# Side-chain swaps in a minibinder against an alphaproteobacterial phosphohydrolase

The surface covered by this 93-residue minibinder, on a phosphohydrolase from Alphaproteobacteria, had three main parts: a polar loop with its flanking strands, a loop bearing two consecutive prolines, and a partly hydrophobic face formed largely by strands. The binder's helices lay against the loops, and its C-terminal tail reached across that face.

Target sequence: MTLEAKPVPIPAVGIVCFNDDGQVLLIRRGNPPRQGEWSMPGGKLEWGEKAVDAALRELAEETGVKAEILGLIDVVDGIFTSRTTGDVTRHYVLIDYVAHYLSGTVAAGDDASEARFVAFDTLETYGLWDETIRIIHAGHRLWRAARN

Starting binder sequence: ESLPEKILEMTDQDALIVFDDTLEELERQGFPEDAARAEARYRELKAQGKSNAEIFAEIAQASRDEGPKFPFFRVAADEVAASMSNPNYLIPR

Folding the sequences together gives this model.
């Protein structure tokens, strides 16, 4: 008989980073699952790490970018069910920040095969999740407000 | 360490997640019939009371025995390797 710990929600961060031209930073998944799909930079918190620090760390690791956090966009529940059993198999608490680019030459790193600032008006062509698109639009509003 | 042995080391929940991702990737690569066969076999073995890790390992072994034409083993190997080396594998974005 295999003893298995009860699953717990996993805290993770995402970061919506805009440059001076209002372009948003995306990454392309370099590994399975869904290798080659576009997404926003992010990842799990490490033990003992503040969420804001995790966001900046993941941004630097995946894209080479350093940024200034402007604020919290939203907390998103990522709850997913198995196609095979219908059971909940993934539960994430996604803490999404908006940030402004400060420095760094964009270069894909770590788990990403590509990192790119993209024009905001082309966002829908990247096949992003509806929730990711919602978060980027919400972040854009906060970013614009902070610039004024 | 063989792919089935690696799979048996996974938690049962991780084994199910990676199995599901393997099915989706098979479909993305143009092998929907292989995905359907693996899914059907999953249900047979689950009815026998086997764990998700045991089921995934058995299906991977059977695919290996069928030979290199059958893509489940190859796709599963890539998914399992990524799940072990990528700390963000489970993150949906």
């Amino acid at each position: 008989m295999t003893l298995e710990a009860k699953p717990v929600p996993i805290p993770a961060v995402g970061i919506v980073c805009f440059n001076d031209d209002g372009q948003v930073l995306l990454i392309r998944r370099g590994n399975p699952p869904r290798q080659g799909e576009w997404s926003m930079p992010g990842g799990k918190l490490e033990w003992g790490e503040k969420a804001v620090d995790a966001a900046l760390r993941e941004l630097a690791e995946e894209t080479g970018v350093k940024a200034e956090i402007l604020g919290l966009i939203d907390v998103v529940d990522g709850i997913f069910t198995s196609r095979t059993t219908g059971d909940v198999t993934r539960h994430y608490v996604l803490i999404d920040y908006v940030a402004h680019y400060l420095s760094g030459t964009v270069a894909a790193g770590d788990d990403a095969s590509e990192a790119r600032f993209v024009a905001f008006d082309t966002l829908e062509t990247y096949g992003l999740w509806d929730e990711t698109i919602r978060i980027i639009h919400a972040g854009h509003r906060l970013w614009r407000a902070a610039r004024n | 360490e063989s792919l089935p042995e690696k799979i048996l080391e996974m938690t049962d929940q991780d084994a199910l997640i990676v199995f599901d991702d393997t099915l989706e990737e098979l479909e993305r690569q143009g092998f929907p019939e292989d995905a359907a066969r693996a899914e059907a076999r999953y249900r047979e073995l689950k009815a026998q009371g086997k764990s998700n890790a045991e089921i995934f390992a058995e299906i991977a072994q059977a695919s290996r025995d069928e030979g290199p034409k059958f893509p489940f083993f190859r796709v599963a190997a890539d998914e399992v390797a990524a799940s072990m080396s990528n700390p963000n594998y489970l993150i949906p974005r």

All structures and binding outcomes were computed predictions, not measurements. Each design was compared with the reference, the best design up to that point, and its swaps were carried forward only where stated.

## Aspartate 21 to phenylalanine

In the binder's second helix, Asp21 formed a salt bridge with target Arg90. When phenylalanine was introduced, the predicted complex was tighter, and this design became the reference. The ring rested on target Pro33, suggesting that covering the proline was worth more than the charge pair.

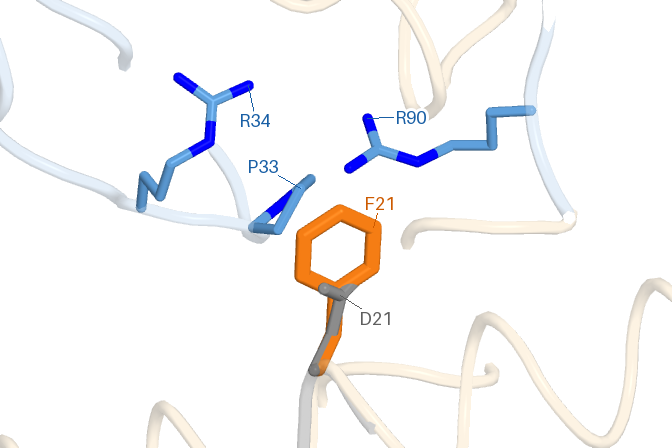
Aspartate 21 to phenylalanine, with the old side chain in gray, the new one in orange, and target Pro33, Arg34 and Arg90 in blue. Dashes in these pictures mark polar contacts in a single prediction; the text goes by what most predictions agree on, which may be fewer bonds.

## Glutamate 79 to phenylalanine

Binder Glu79, in the fifth helix, lay against target Pro33. Phenylalanine here disfavored predicted binding. The ring reached both Pro32 and Pro33, but the binder's tail lost packing against target Tyr92 and Leu94, which may have outweighed the added contact.

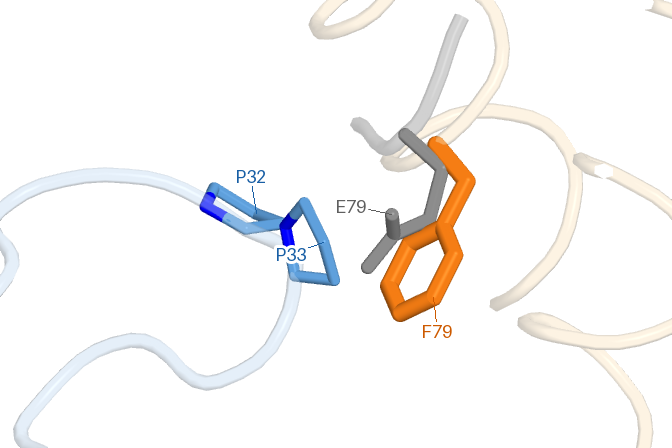
Glutamate 79 to phenylalanine, beside target Pro32 and Pro33.

## Arginine 93 to isoleucine

The binder's terminal Arg93 touched target Met40 and Trp129, paired with Asp96, and hydrogen-bonded to Thr132 and, through its backbone, Arg29. Grafting isoleucine onto the reference left its modelled grip about unchanged. Ile93 met target Met40, Leu94 and Trp129, so hydrophobic packing plausibly offset the lost polar bonds.

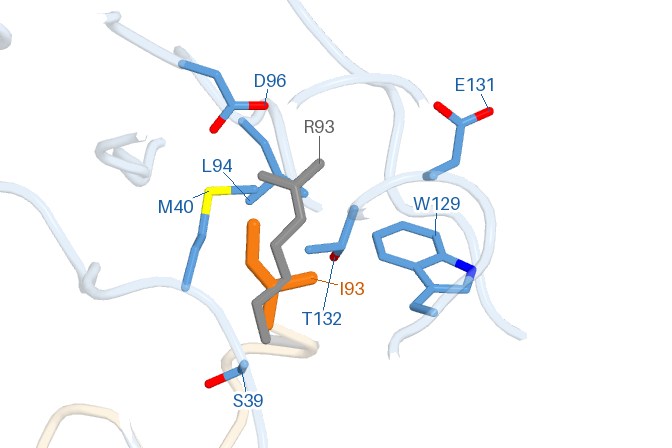
Arginine 93 to isoleucine, among target Met40, Leu94, Asp96, Trp129 and Thr132.

## Glutamate 39 to glutamine and tyrosine 42 to phenylalanine

In the binder's third helix, Glu39 paired with target Arg83, while Tyr42 touched target Thr84 and Thr85. The two swaps together were predicted to benefit binding, and both entered the reference. Gln39 hydrogen-bonded to the backbone of Arg83, and both new residues contacted Thr84. Binder Arg43 also gained bonds to this loop's backbone. A better fit to the loop may explain the gain, though neither swap was tested alone.

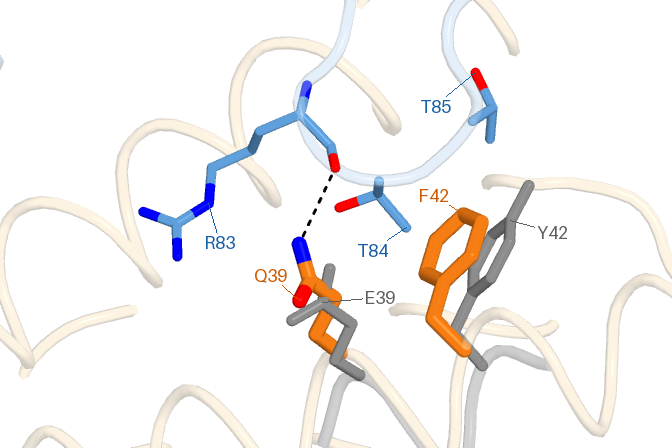
Glutamate 39 to glutamine and tyrosine 42 to phenylalanine, with target Arg83, Thr84 and Thr85.

## Arginine 93 to leucine

In the new reference, binder Arg93 touched target Met40 and Leu94 and bonded to Asp96 and Thr132. The swap to leucine was computed to be roughly binding-neutral. Leu93 settled against target Phe80 and Trp129, with a backbone hydrogen bond to Ser39, again suggesting an even trade of polar for nonpolar contacts.

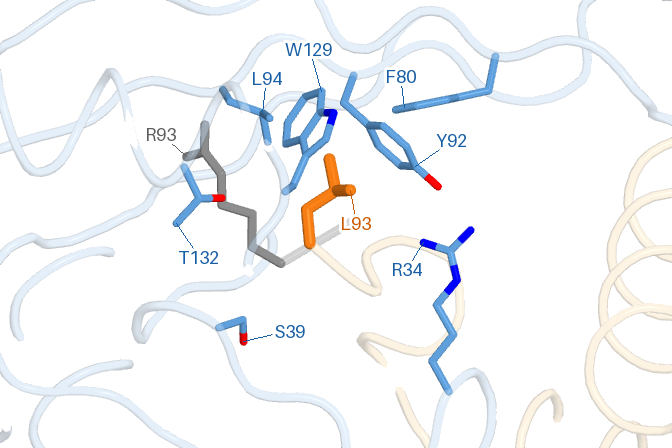
Arginine 93 to leucine, near target Ser39, Phe80, Leu94 and Trp129.

## Phenylalanine 42 to isoleucine

Binder Phe42 leaned on target Thr84. Here isoleucine lowered predicted binding sharply. It still touched Thr84, but binder Gln39 no longer did, and contacts with target Pro32 and Lys44 were lost elsewhere. A β-branched side chain, less suited to a helix and shaped unlike a flat ring, may have shifted how the binder sat.

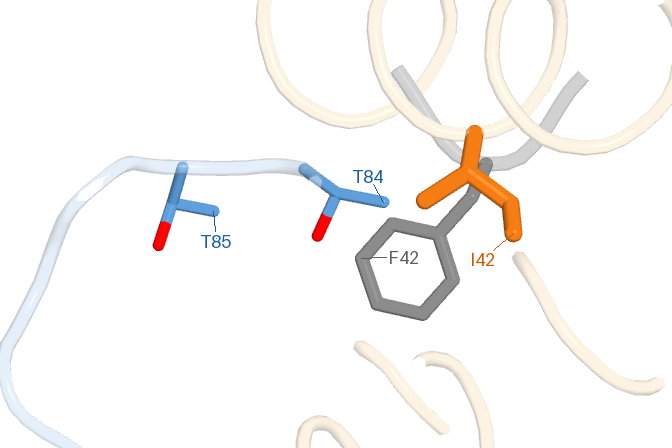
Phenylalanine 42 to isoleucine, beside target Thr84 and Thr85.

## Arginine 43 to lysine

Binder Arg43 hydrogen-bonded to the backbone of target Arg83 and Thr84 and lay against the latter. With lysine introduced, the modelled complex was essentially no different. Lys43 kept only the packing, which implied that those hydrogen bonds contributed little.

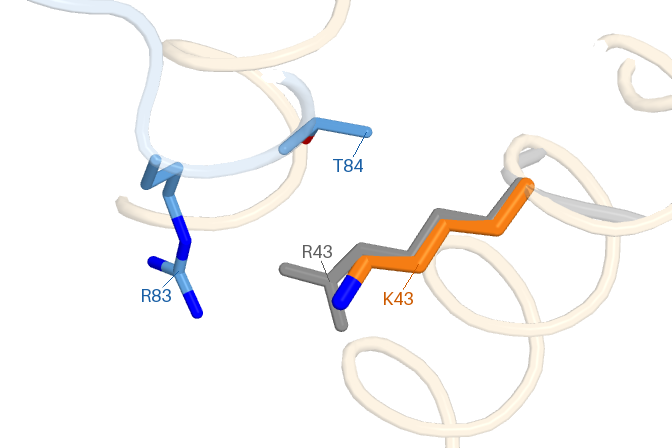
Arginine 43 to lysine, with target Arg83 and Thr84.

## Aspartate 20 to glutamate

Binder Asp20, in the second helix, hydrogen-bonded to target Ser82 and Thr84 and touched Arg83. Glutamate at this site disfavored predicted binding. It kept those bonds and added a salt bridge to Arg83, but binder Leu23 and Gln39 lost their contacts with that arginine. The extra methylene probably disturbed a close fit.

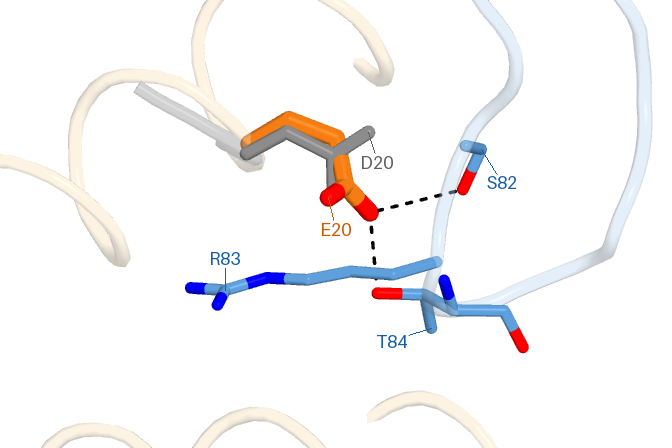
Aspartate 20 to glutamate, against target Ser82, Arg83 and Thr84.

## Alanine 82 to serine

Binder Ala82, in the fifth helix, touched target Pro32. Placing serine there left the reference's predicted grip much the same. The serine kept the contact and hydrogen-bonded to the proline's backbone, perhaps only repaying the cost of removing water from its hydroxyl.

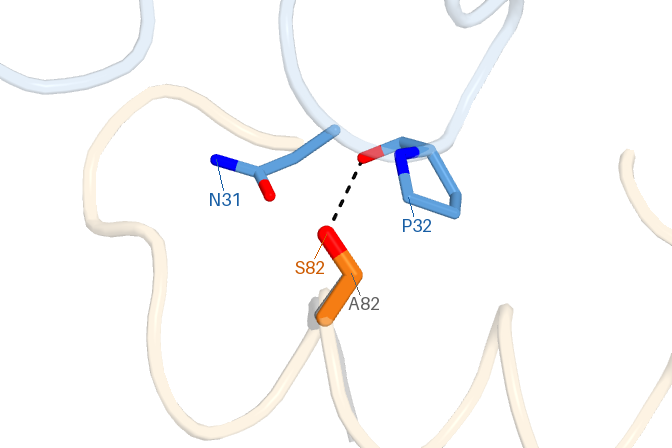
Alanine 82 to serine, next to target Asn31 and Pro32.

## Glutamine 39 to threonine

Binder Gln39 bonded to the backbone of target Arg83 and rested on Thr84. Relative to the reference, threonine was expected to be neutral for binding. Thr39 only grazed Thr84, so the glutamine's contacts appeared dispensable.

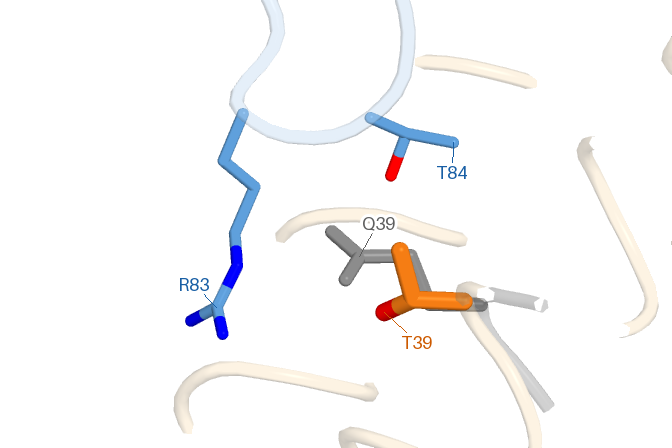
Glutamine 39 to threonine, with target Arg83 and Thr84.

## Glutamine 13 to isoleucine and glutamine 39 to glutamate

Binder Gln13, in the second helix, touched target Pro7 and bonded to the backbone of Thr89, while binder Gln39 met target Arg83 and Thr84. The pair of swaps was about binding-neutral in the prediction. Ile13 packed against Pro7 and Thr89, and Glu39 restored the salt bridge to Arg83. Both positions seemed tolerant, although opposing effects could have cancelled.

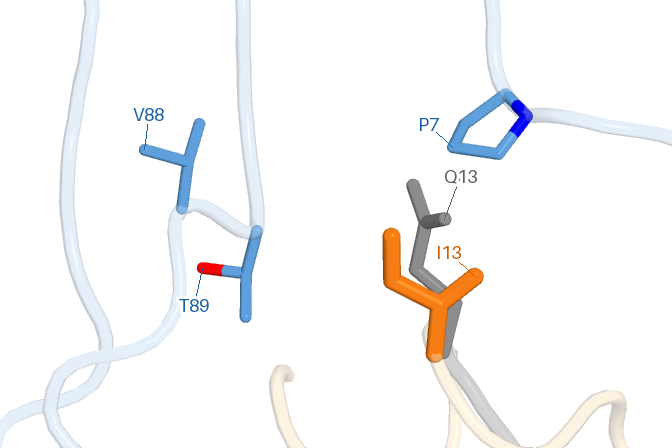
Glutamine 13 to isoleucine, near target Pro7, Val88 and Thr89.

## Phenylalanine 21 to tryptophan and glutamate 79 to alanine

Binder Phe21 and Glu79 both contacted target Pro33. Here tryptophan and alanine together lowered computed binding greatly. Trp21 spanned target Pro32 and Pro33, Ala79 made no lasting contact, and a salt bridge to target Arg34 and some packing on Tyr92 disappeared. Crowding by the larger ring, the shortened side chain at 79, or both could have been responsible.

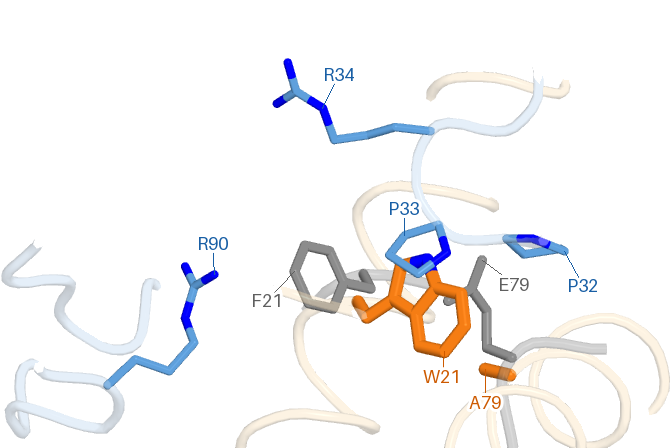
Phenylalanine 21 to tryptophan and glutamate 79 to alanine, with target Pro32, Pro33, Arg34 and Arg90.

## Glutamate 79 to leucine and asparagine 86 to histidine

Binder Glu79 touched target Pro33, and Asn86, in the binder's tail, only brushed target Pro32 and Asp111. When both swaps were introduced, the predicted complex was about as tight as before. Leu79 moved onto Pro32, and His86 hydrogen-bonded to target Asn31 and Asp111. The rest of the tail gained some contacts and lost others, apparently with no net benefit.

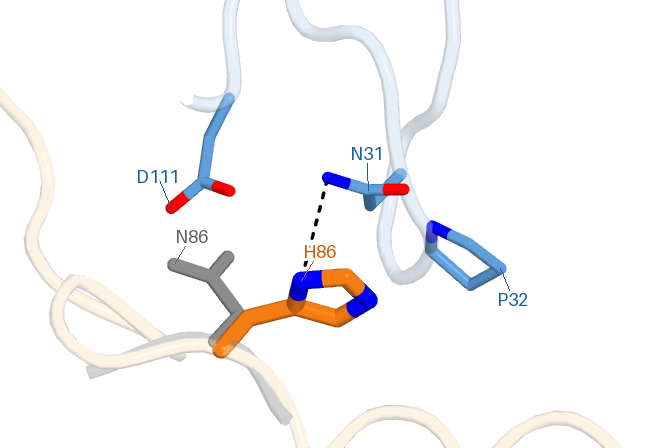
Asparagine 86 to histidine, among target Asn31, Pro32 and Asp111.

## Leucine 16 to glutamate

Binder Leu16, in the second helix, nestled among target Ser82, Thr85 and Thr89. Glutamate in this spot strongly disfavored predicted binding. It hydrogen-bonded to Ser82 and Thr85 but lay close to target Asp87. Repulsion and partial burial of the charge probably outweighed the new bonds.

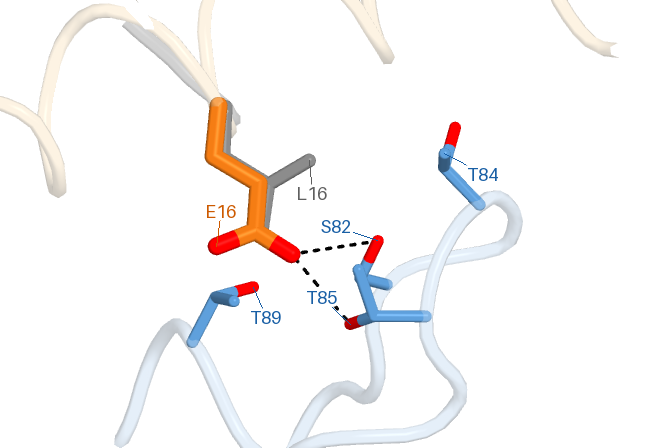
Leucine 16 to glutamate, with target Ser82, Thr84, Thr85 and Thr89.

## Isoleucine 91 to phenylalanine

In the binder's tail, Ile91 touched target Ala12, Gly43, Lys44 and Tyr92. Grafting phenylalanine onto the reference improved its modelled grip, and the swap was kept. Phe91 gave up Lys44 but added target Gly42 and Leu94, along with a backbone hydrogen bond to Arg29. The ring likely filled the space over the glycines more completely.

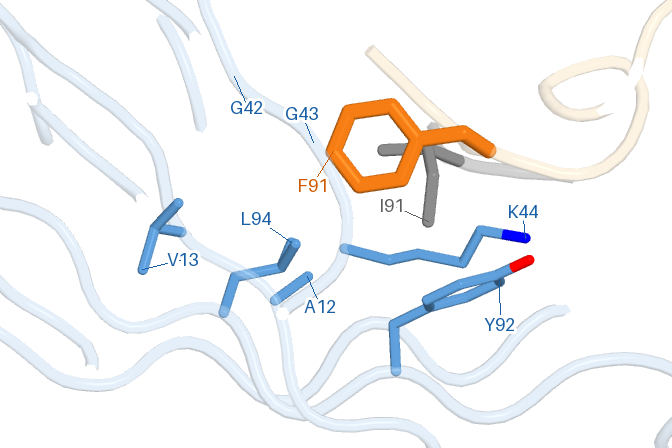
Isoleucine 91 to phenylalanine, among target Ala12, Gly42, Gly43, Lys44, Tyr92 and Leu94.

## Phenylalanine 21 to leucine and tyrosine 89 to asparagine

Binder Phe21 now touched target Pro33 and Arg90, and the tail's Tyr89 covered target Pro32 and Pro33. Replacing both was predicted to be highly detrimental to binding. Leu21 kept only Pro33, Asn89 turned to target Asn31 and Arg29, and the tail lost backbone bonds to target Lys44 and Tyr92. Aromatic rings stack well on prolines, so removing them may explain the drop, but their shares could not be separated.

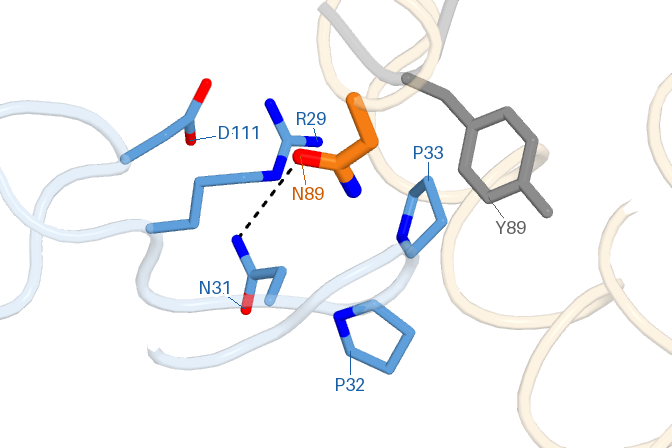
Tyrosine 89 to asparagine, near target Arg29, Asn31, Pro32 and Pro33.

## Leucine 16 to serine

Binder Leu16 still lay against target Ser82, Thr85 and Thr89. The swap to serine was a loss for predicted binding. Ser16 hydrogen-bonded to target Ser82 but surrendered the packing. Together with the glutamate result, this suggested a preference for nonpolar bulk despite the polar neighbors.

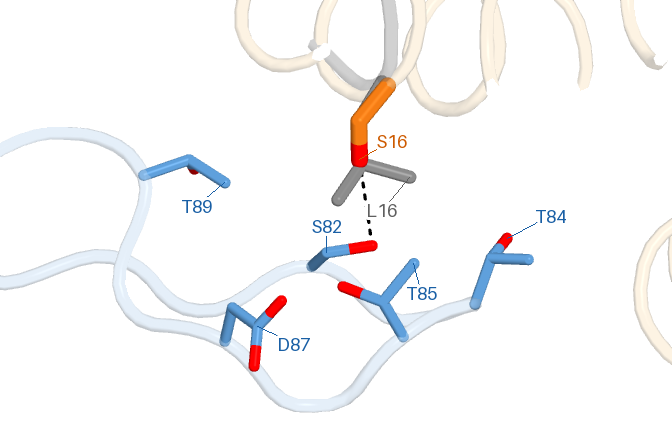
Leucine 16 to serine, with target Ser82, Thr85, Asp87 and Thr89.

## Leucine 23 to proline

Binder Leu23, in the second helix, lay along target Arg83. Here proline lowered predicted binding steeply. The binder could not be placed reliably, so no contacts could explain the result. Proline lacks a backbone amide hydrogen and probably disrupted the helix.

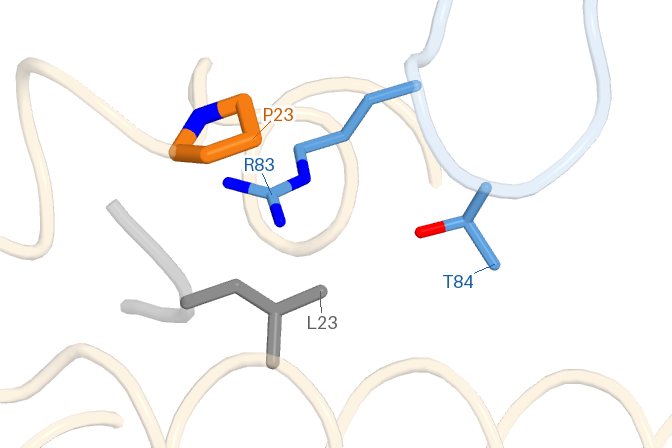
Leucine 23 to proline, laid onto the reference's pose beside target Arg83 and Thr84.

## The best design

The best design combined aspartate 21 to phenylalanine, glutamate 39 to glutamine, tyrosine 42 to phenylalanine and isoleucine 91 to phenylalanine. Its predicted binding ranked far above that of the start, and its interface was modelled with confidence.

Final binder sequence: ESLPEKILEMTDQDALIVFDFTLEELERQGFPEDAARAQARFRELKAQGKSNAEIFAEIAQASRDEGPKFPFFRVAADEVAASMSNPNYLFPR

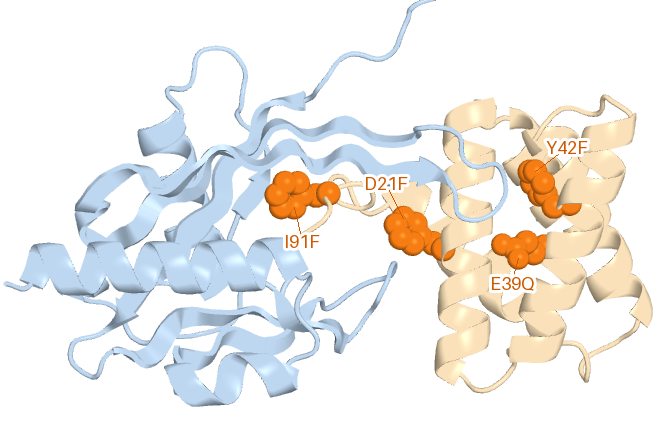
The whole final complex, with the target in pale blue, the binder in pale orange, and side chains that differ from the start as orange spheres.

## What the target wants from a binder

Against the target's Ser82–Thr89 stretch, the predictions favored an unbroken binder helix with nonpolar Leu16 and short, hydrogen-bonding Asp20, supported by Phe42 from the next helix. They also favored aromatic binder residues: Phe21 at target Pro33, possibly aided by Tyr89, and Phe91 over target Gly42, Gly43, Tyr92 and Leu94.

Binder positions 39, 43, 82 and 93 tolerated the single swaps tried, and extra hydrogen bonds or salt bridges did not reliably help. The predictions argued against glutamate or serine at binder position 16, a longer acid at 20, proline at 23, isoleucine at 42 and phenylalanine at 79, and against pairing Trp21 with Ala79 or Leu21 with Asn89.